Q: The target is a bacterial protein with a cold-shock domain (CSD): MATGKVKWFSDSKGYGFIQTKGENGNGKDIFVHYSEIAKDGFRSLSPGQLVQFELSETPNGLQAKNVEVRD

The starting binder is a nanobody: QVKLEESGGGLVQAGGSLRLSCAASERADRIRQAAWFRQAPGAEREFVAVIVWRLGFTYYADSVKGRFTISRDNAKVTVYLQMNNLKREDTAVYFCAVNLRGEDVDDQSNIDYWGQGTQVTVSS

The predicted pose of the binder on its target:
Amino acid sequence: MATGKVKWFSDSKGYGFIQTKGENGNGKDIFVHYSEIAKDGFRSLSPGQLVQFELSETPNGLQAKNVEVRD
Amino acid sequence: QVKLEESGGGLVQAGGSLRLSCAASERADRIRQAAWFRQAPGAEREFVAVIVWRLGFTYYADSVKGRFTISRDNAKVTVYLQMNNLKREDTAVYFCAVNLRGEDVDDQSNIDYWGQGTQVTVSS
């Protein structure tokens, strides 16, 4: 379970990045595909939204799964 | 500092194919996205394709979907654009671009480095 702030998301391209706060200010940009955004309503994110997600490690890098917007 | 060296442009007949290459001096683990843009005479530079470096996710402009393929070779730190079924409207200078942070490439000010451009000319 991880949290972050949406850096940007493109409705047309269907992907974007979530920025996490790392240790000592070493935040990471985490890839998010629209298919991982919760199905409640329109599957989109806006810059600055706080999100909760599962951080998924793949051989090719980190991506966000099961992304939910939080207040 | 990153240097981008483009190659593979040239003159080709309509319906033909070309493969563009862009070798980057930056270590592959620092590149977040690589992209191709193009600029026809008298037009603004427009987006063609993007690849998310590590994950390999790709996205294409509608005008090139199904004909162009962006790819990369992590070991050579090189991005490619395979262009098939070329049309006269594909004639342009093609620019390779990279960003080192996961910024939206639709805003060209987010591009950290640009190549010099390589001319592609499609004759009828």
């Amino acid at each position: 379970m991880a949290t972050g702030k949406v850096k940007w998301f493109s409705d047309s391209k269907g992907y974007g990045f979530i920025q996490t706060k790392g240790e000592n200010g070493n935040g990471k940009d985490i890839f998010v595909h629209y298919s991982e955004i919760a199905k409640d309503g329109f599957r989109s994110l806006s810059p600055g939204q706080l999100v909760q997600f599962e951080l998924s490690e793949t051989p090719n890098g980190l991506q966000a799964k099961n992304v939910e917007v939080r207040d | 500092q990153v240097k981008l060296e483009e190659s593979g442009g040239g003159l080709v007949q309509a319906g033909g194919s070309l493969r563009l290459s862009c070798a980057a001096s930056e270590r592959a683990d620092r590149i977040r996205q690589a992209a191709w843009f193009r600029q026809a005479p008298g037009a603004e530079r427009e987006f063609v394709a993007v690849i998310v470096w590590r994950l390999g996710f790709t996205y294409y402009a509608d005008s090139v979907k199904g004909r162009f393929t962006i790819s990369r070779d992590n070991a050579k730190v090189t991005v490619y654009l395979q262009m098939n079924n070329l049309k006269r409207e594909d004639t342009a200078v093609y620019f390779c671009a990279v960003n080192l942070r996961g910024e939206d490439v639709d805003d060209q000010s987010n591009i950290d480095y640009w190549g010099q451009g390589t001319q592609v000319t499609v004759s009828s």

How does it sit on the target?

A: The structures are computed, and each outcome comes from comparing predicted interfaces, with nothing measured. Numbering is sequential along each chain, without an antibody scheme.

The nanobody covers a face of strands rich in aromatic residues. Its CDR2 residues Val52, Leu55 and Phe57 lie over the target's Tyr15, Phe31 and His33, while Gln33 of CDR1 hydrogen-bonds to that Tyr15. In CDR3, Glu103 and Asp106 form salt bridges with the target's Lys7 and Lys13, respectively. Framework Phe47 also rests against that Lys13.

Q: What does R101D do?

A: It leaves the prediction about level, so the start remains the running best. Arg101 in CDR3 only grazes the target's Lys7 and Asp29. Asp101 gains a backbone hydrogen bond to that lysine, while the binder's Gly102 loses its bond to target Asp29, perhaps an even trade.

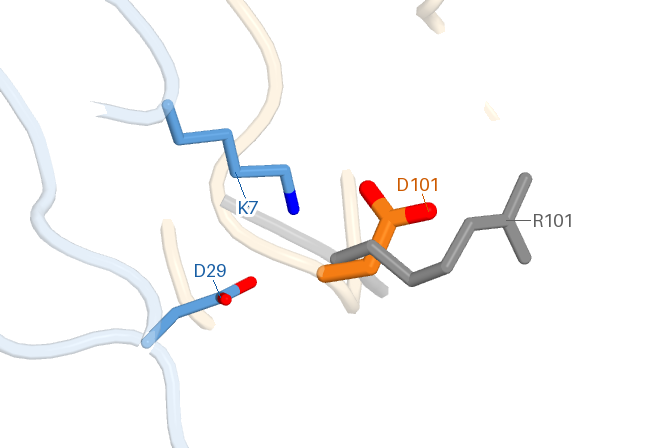
R101D is shown with the target's Lys7 and Asp29, the old side chain in gray, the new in orange and target residues in blue. Dashes in these pictures mark polar contacts in a single prediction; the text goes by what most predictions agree on, which may be fewer bonds.

Q: How does Y59Q/D104T fare?

A: It comes out far behind in the prediction. Tyr59 in CDR2 touches the target's Ser12 and Lys13 and hydrogen-bonds to the serine's backbone, while Asp104 in CDR3 leans on target Trp8. The mutant cannot be placed reliably, and neither edit can be blamed alone.

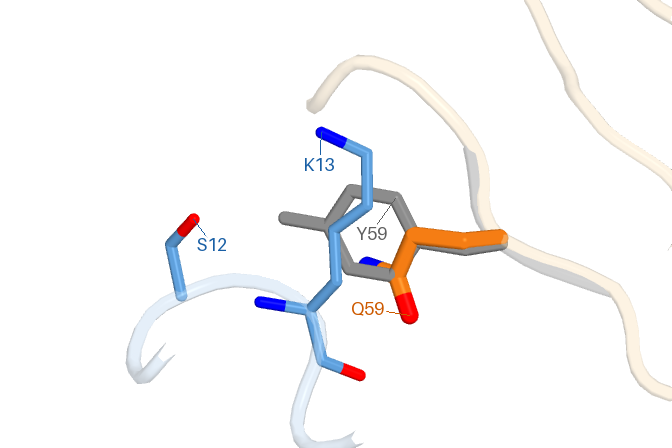
Y59Q is overlaid on the earlier design's pose, beside target Ser12 and Lys13.

Q: And L55Y/D106G?

A: Predicted affinity hardly moves, and the pair is not kept. Leu55 contacts the target's Phe31, Asn60 and Gly61. Tyrosine keeps the first and hydrogen-bonds to target Gln63. Meanwhile, Gly106 gives up the salt bridge to target Lys13, so a gain and a loss may cancel.

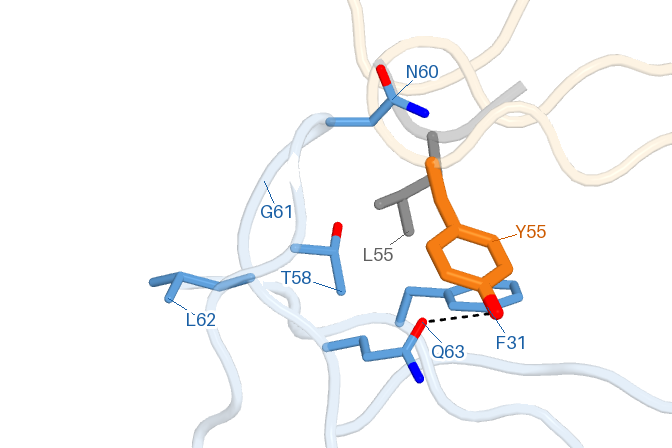
L55Y appears among target residues including Phe31, Asn60 and Gln63.

Q: What about R101D/G102N?

A: This mutant underperforms badly in silico. The backbone of the binder's Gly102 hydrogen-bonds to the target's Trp8 and Asp29, and after the edits no dependable binding arrangement emerges. Since R101D alone is neutral, suspicion falls on Asn102 or its pairing with Asp101.

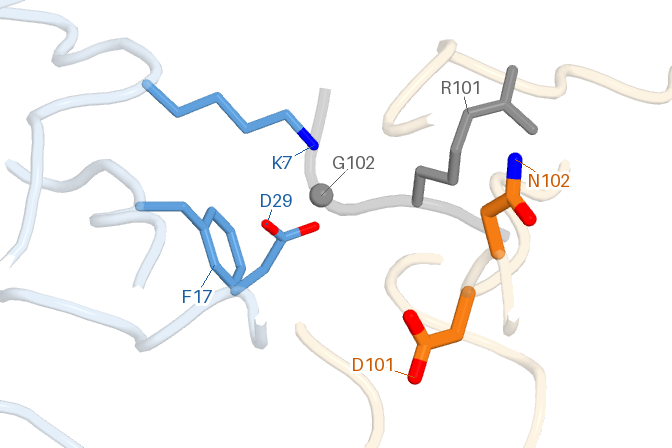
R101D/G102N is laid onto the earlier pose, with target Lys7, Phe17 and Asp29.

Q: What happens with R54Y/G102Y?

A: It outperforms the start in silico and becomes the running best. Tyr102 makes backbone hydrogen bonds to the target's Lys7 and Trp8 and lies against its Phe17 and Asp29. The binder's Asp106 gains a hydrogen bond to target Ser10, though some packing loosens elsewhere. Tyr54 merely brushes target Asn60, which Arg54 rested on. A ring covering surface that glycine cannot reach is a plausible reason, but the edits are not separated.

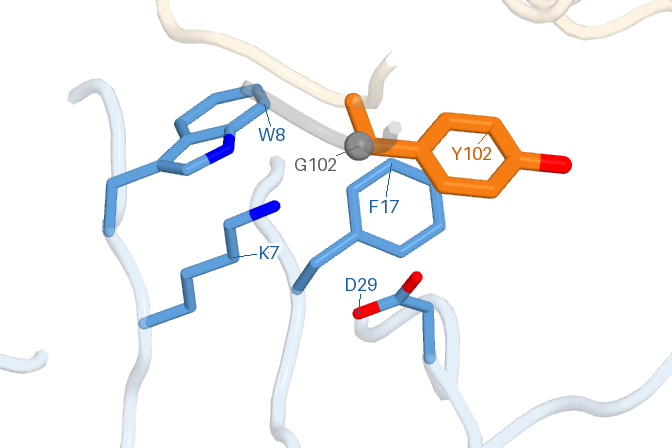
G102Y is shown with the target's Lys7, Trp8, Phe17 and Asp29.

Q: On that design, what does L55Y do alone?

A: It is expected to reduce affinity. Leu55 now sits against the target's Phe31, Asn60, Gly61 and Gln63. Tyrosine leaves Asn60 but reaches the target's Phe17 and hydrogen-bonds to its Leu62 backbone. These added contacts don't explain the decline, though the larger ring may fit awkwardly.

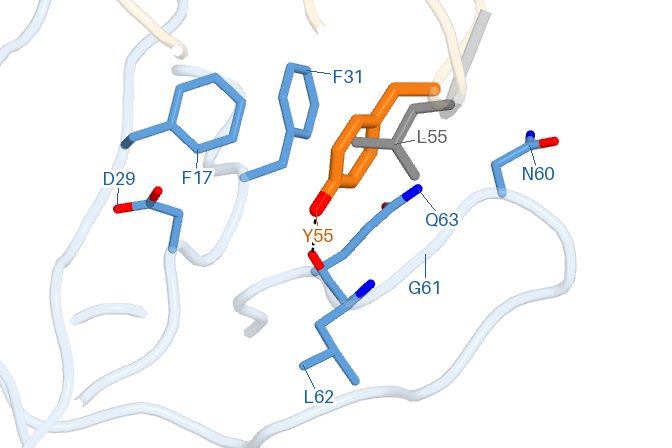
L55Y is drawn with target residues including Phe17, Phe31 and Leu62.

Q: How about Y54G/L55P?

A: The pair falls behind the running best in the prediction. Position 54 only skims target Asn60 either way. Pro55 holds on to target Phe31 but loses leucine's contacts with Asn60, Gly61 and Gln63, which may loosen this end of CDR2.

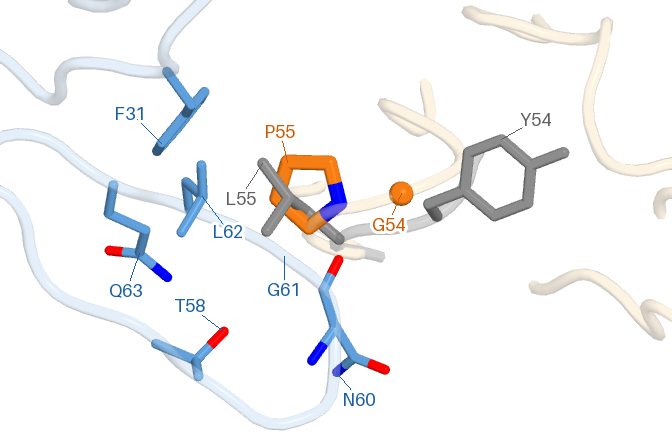
Y54G/L55P appears near the target's Phe31, Asn60, Gly61 and Gln63.

Q: What does V52W give?

A: A large drop in affinity is expected. Val52 in CDR2 rests on the target's Tyr15, and with tryptophan the binder finds no convincing position. The likely reason is too little room for a double ring against this aromatic face.

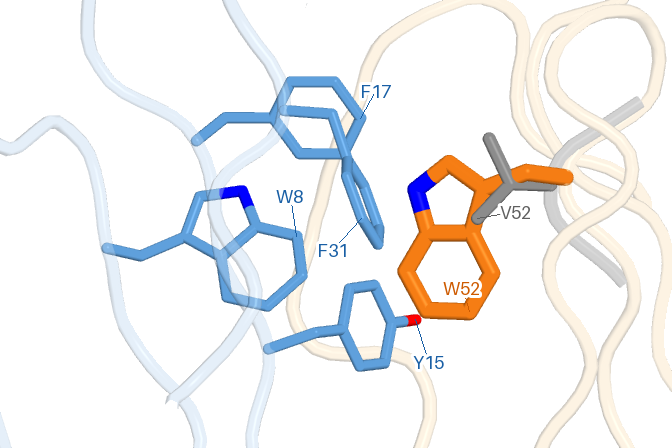
V52W is superimposed on the earlier pose, with target Trp8, Tyr15, Phe17 and Phe31.

Q: And Y59L?

A: It underperforms in silico. Leucine still touches the target's Lys13, but its nonpolar side chain cannot replace tyrosine's hydrogen bond to the backbone of target Ser12, which may account for the loss. The binder's Val52 also slips off target Tyr15.

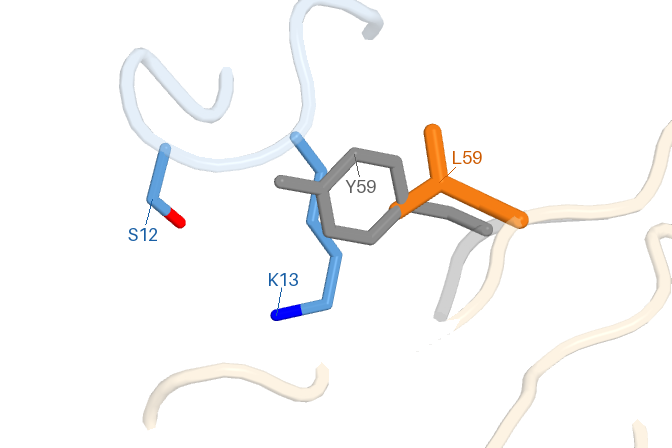
Y59L is shown beside the target's Ser12 and Lys13.

Q: What about L55P by itself?

A: The prediction is roughly a tie, and leucine stays. Proline contacts the target's Phe31 and Asn60 but not Gly61 or Gln63, while the binder's Val52 picks up target Phe17. A compact nonpolar residue seems sufficient here. That points to Gly54, alone or beside proline, as the trouble in Y54G/L55P.

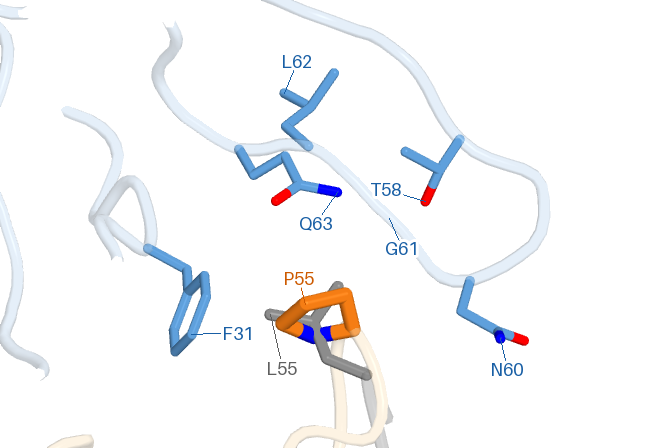
L55P is drawn with the target's Phe31, Asn60 and neighbouring residues.

Q: How does Y54H/Y102R compare?

A: It trails far behind in the prediction. Tyr54 has little contact to lose, whereas Tyr102 lies on the target's Phe17 and Asp29. Losing that ring is the likelier cause, but the edits come together and the mutant's placement is too uncertain to show new contacts.

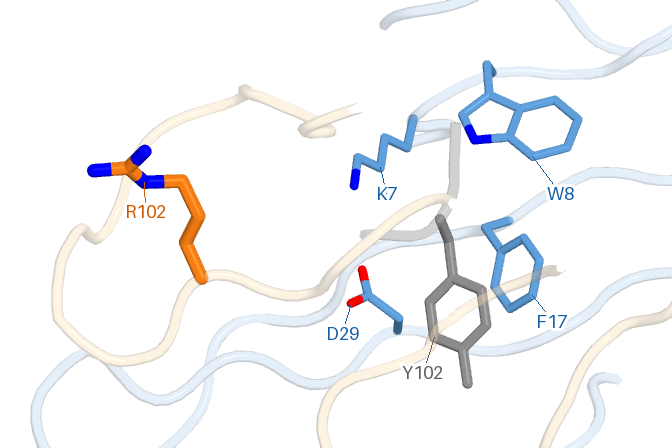
Y102R is overlaid on the earlier pose, near target Lys7, Trp8, Phe17 and Asp29.

Q: What is the effect of L55D?

A: It is expected to reduce affinity sharply. Of leucine's partners on the target, aspartate retains only Phe31. A carboxylate beside that ring probably pays for shedding water without gaining a charged partner.

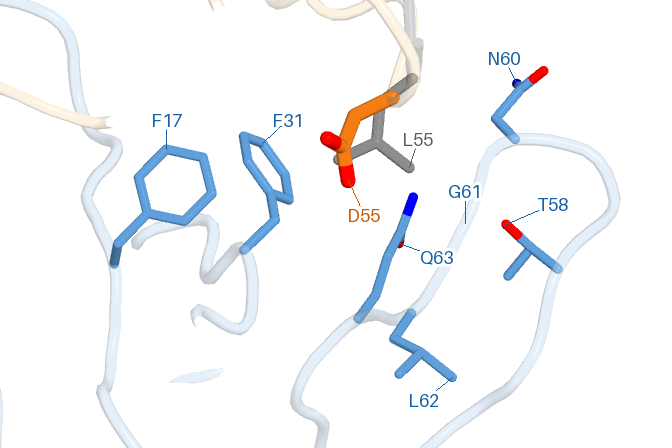
L55D appears among target residues including Phe17, Phe31 and Asn60.

Q: And Y59Q alone?

A: This mutant comes out ahead in the prediction and is the new running best. Glutamine stays against the target's Lys13 and hydrogen-bonds to its backbone, where tyrosine bonded to that of Ser12. Together with the leucine result, this suggests that position 59 benefits from a polar group reaching this target loop. It also casts suspicion on D104T in the earlier pair, although the background has changed.

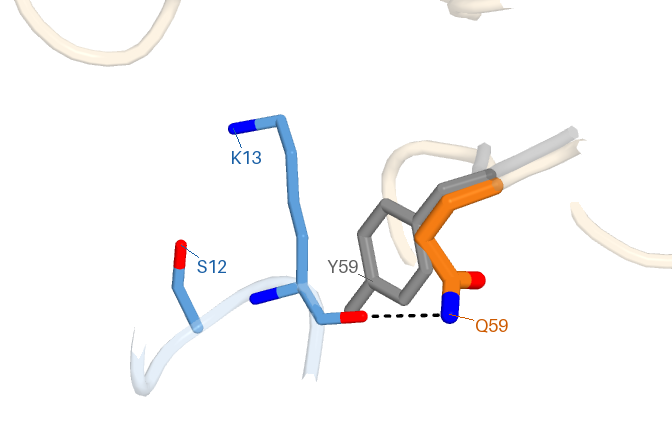
Y59Q is shown next to the target's Ser12 and Lys13.

Q: What does D104P do?

A: It makes no real difference in silico and is not adopted. Proline leans on the target's Trp8 as aspartate does, so that contact apparently needs no charge. A hydrogen bond between the backbones of binder Leu55 and target Asn60 disappears without evident net cost.

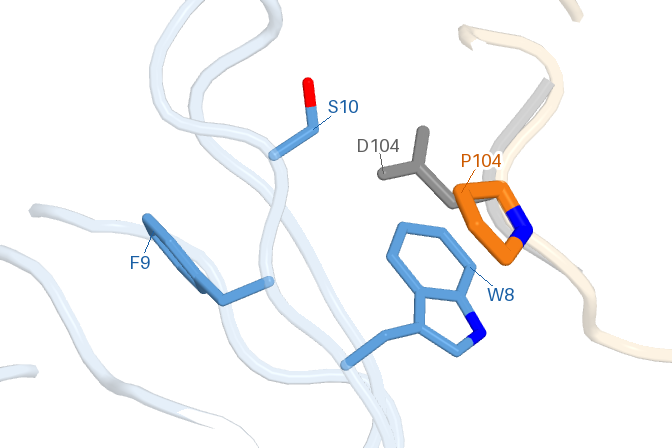
D104P is drawn with the target's Trp8, Phe9 and Ser10.

Q: How does L55F fare?

A: It underperforms by a wide margin in silico. Phenylalanine keeps the target's Phe31, Gly61 and Gln63 and adds Leu62, but loses both the packing and the backbone hydrogen bond with Asn60. Tyrosine also leaves that asparagine, suggesting that aromatic rings are too bulky to sit as leucine does.

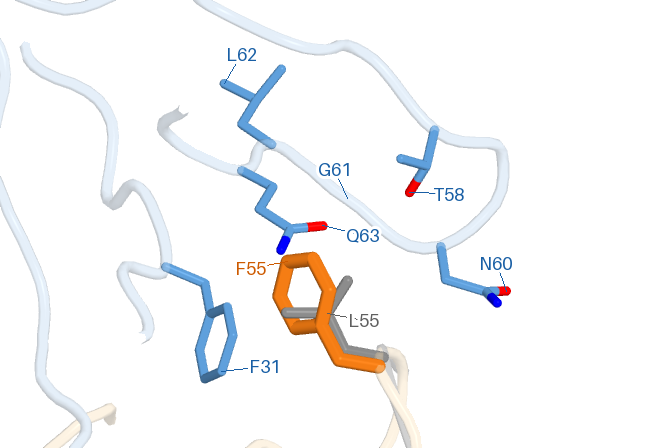
L55F appears with target residues including Phe31, Asn60 and Leu62.

Q: What about V105I?

A: It is expected to enhance affinity, and it joins the running best. This CDR3 residue lies against the target's Lys13 before and after, so the contacts don't explain the gain. Isoleucine's extra carbon may cover the lysine's hydrocarbon stem more fully.

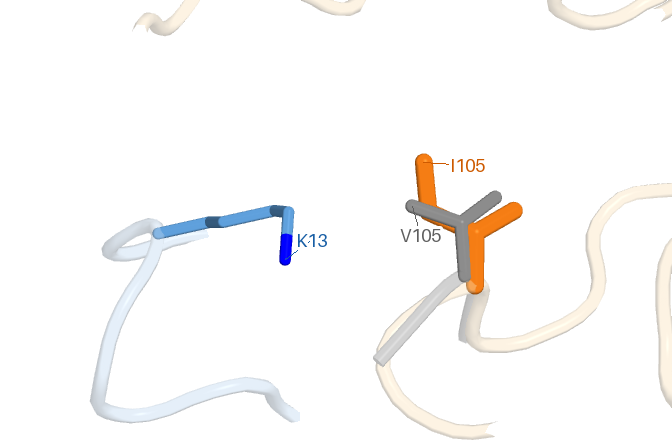
V105I is shown beside the target's Lys13.

Q: And F57I?

A: The prediction puts it far behind. Phe57 in CDR2 spans the target's Tyr15, Phe31 and His33, while isoleucine reaches only Phe31. The binder's Val50 gains contact with target Tyr15, but that seems a poor substitute for a broad ring within an aromatic cluster.

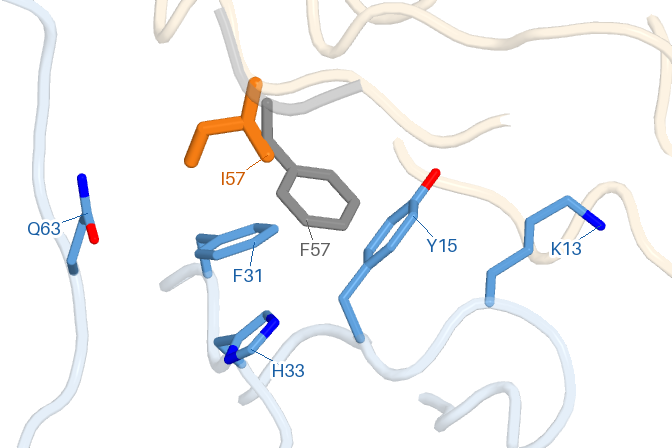
F57I is drawn with target residues including Tyr15, Phe31 and His33.

Q: What happens with Y54E/Y102F?

A: It about matches the running best in silico and is not carried forward. Glu54 settles against target Asn60, which tyrosine only brushes. Phe102 reproduces tyrosine's backbone bonds to the target's Lys7 and Trp8 and its packing with Phe17 and Asp29, so the hydroxyl looks dispensable.

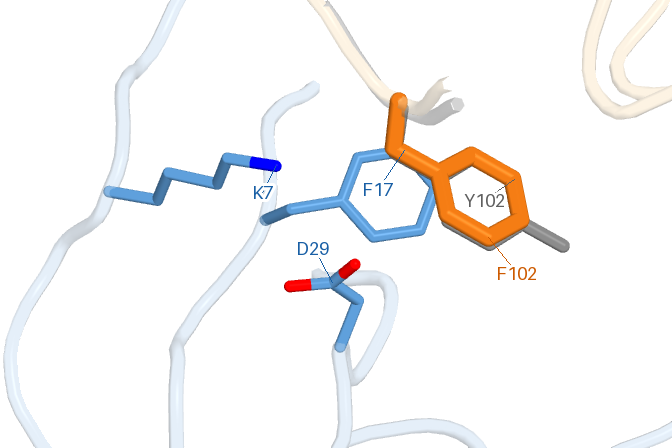
Y102F appears with the target's Lys7, Phe17 and Asp29.

Q: How does A28T/Q33E do?

A: Expected affinity is about unchanged, so the running best stands. Position 28 in CDR1 makes no lasting target contact with either residue. Glu33 loses glutamine's hydrogen bond to the target's Tyr15 and only grazes its Trp8, Tyr15 and Phe17, which suggests that bond contributes little.

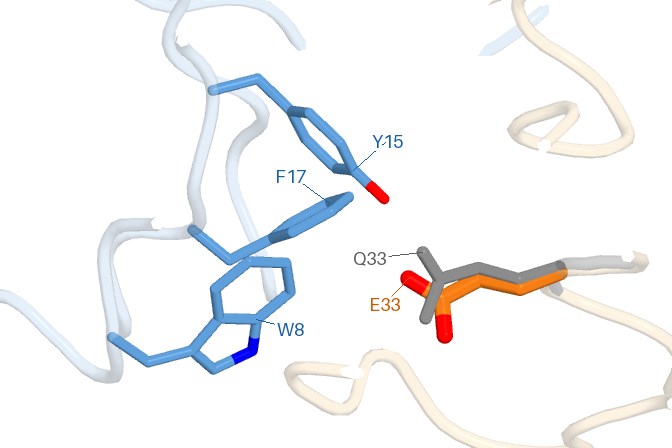
Q33E is shown with the target's Trp8, Tyr15 and Phe17.

Q: Which design is best overall?

A: It carries R54Y/Y59Q/G102Y/V105I, comes out far ahead of the start in the prediction, and has a confidently modelled interface. Its sequence is: QVKLEESGGGLVQAGGSLRLSCAASERADRIRQAAWFRQAPGAEREFVAVIVWYLGFTQYADSVKGRFTISRDNAKVTVYLQMNNLKREDTAVYFCAVNLRYEDIDDQSNIDYWGQGTQVTVSS

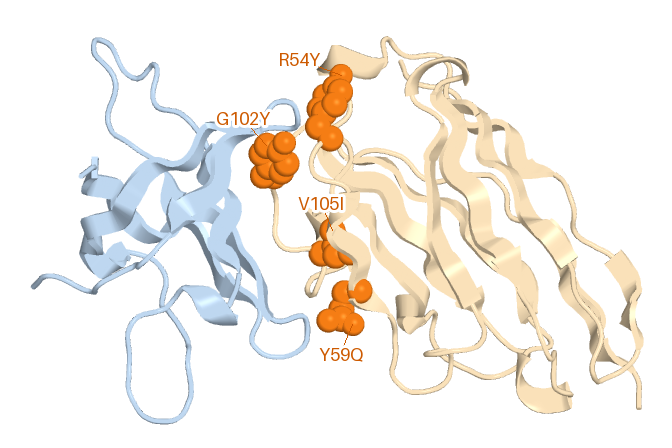
The whole final complex is shown with the target in pale blue, the binder in pale orange and the side chains that differ from the start as orange spheres.

Q: What does this target want from a binder?

A: The predictions favor covering its aromatic face with side chains of suitable size. That means a ring at binder position 57, across the target's Tyr15, Phe31 and His33, and apparently tyrosine or phenylalanine at 102, over the target's Phe17 with backbone bonds to its Lys7 and Trp8. Smaller nonpolar residues suit the binder's other CDR2 packing sites: valine at 52 and leucine at 55, where proline is tolerated.

Around the target's Lys13, they favor a binder with Gln59 bonding to the backbone and Ile105 packing alongside. Its Phe47 also touches that lysine, and its Asp106 and Glu103 supply salt bridges to target Lys13 and Lys7, though none of these three binder residues is tested alone. Binder positions 28, 33, 54, 101 and 104 each accept some change.

The predictions argue against tryptophan at 52, aromatic rings or aspartate at 55, isoleucine at 57 and leucine at 59. Less firmly, because they appear only in paired edits, they disfavor glycine at 54, asparagine or arginine at 102, and threonine at 104.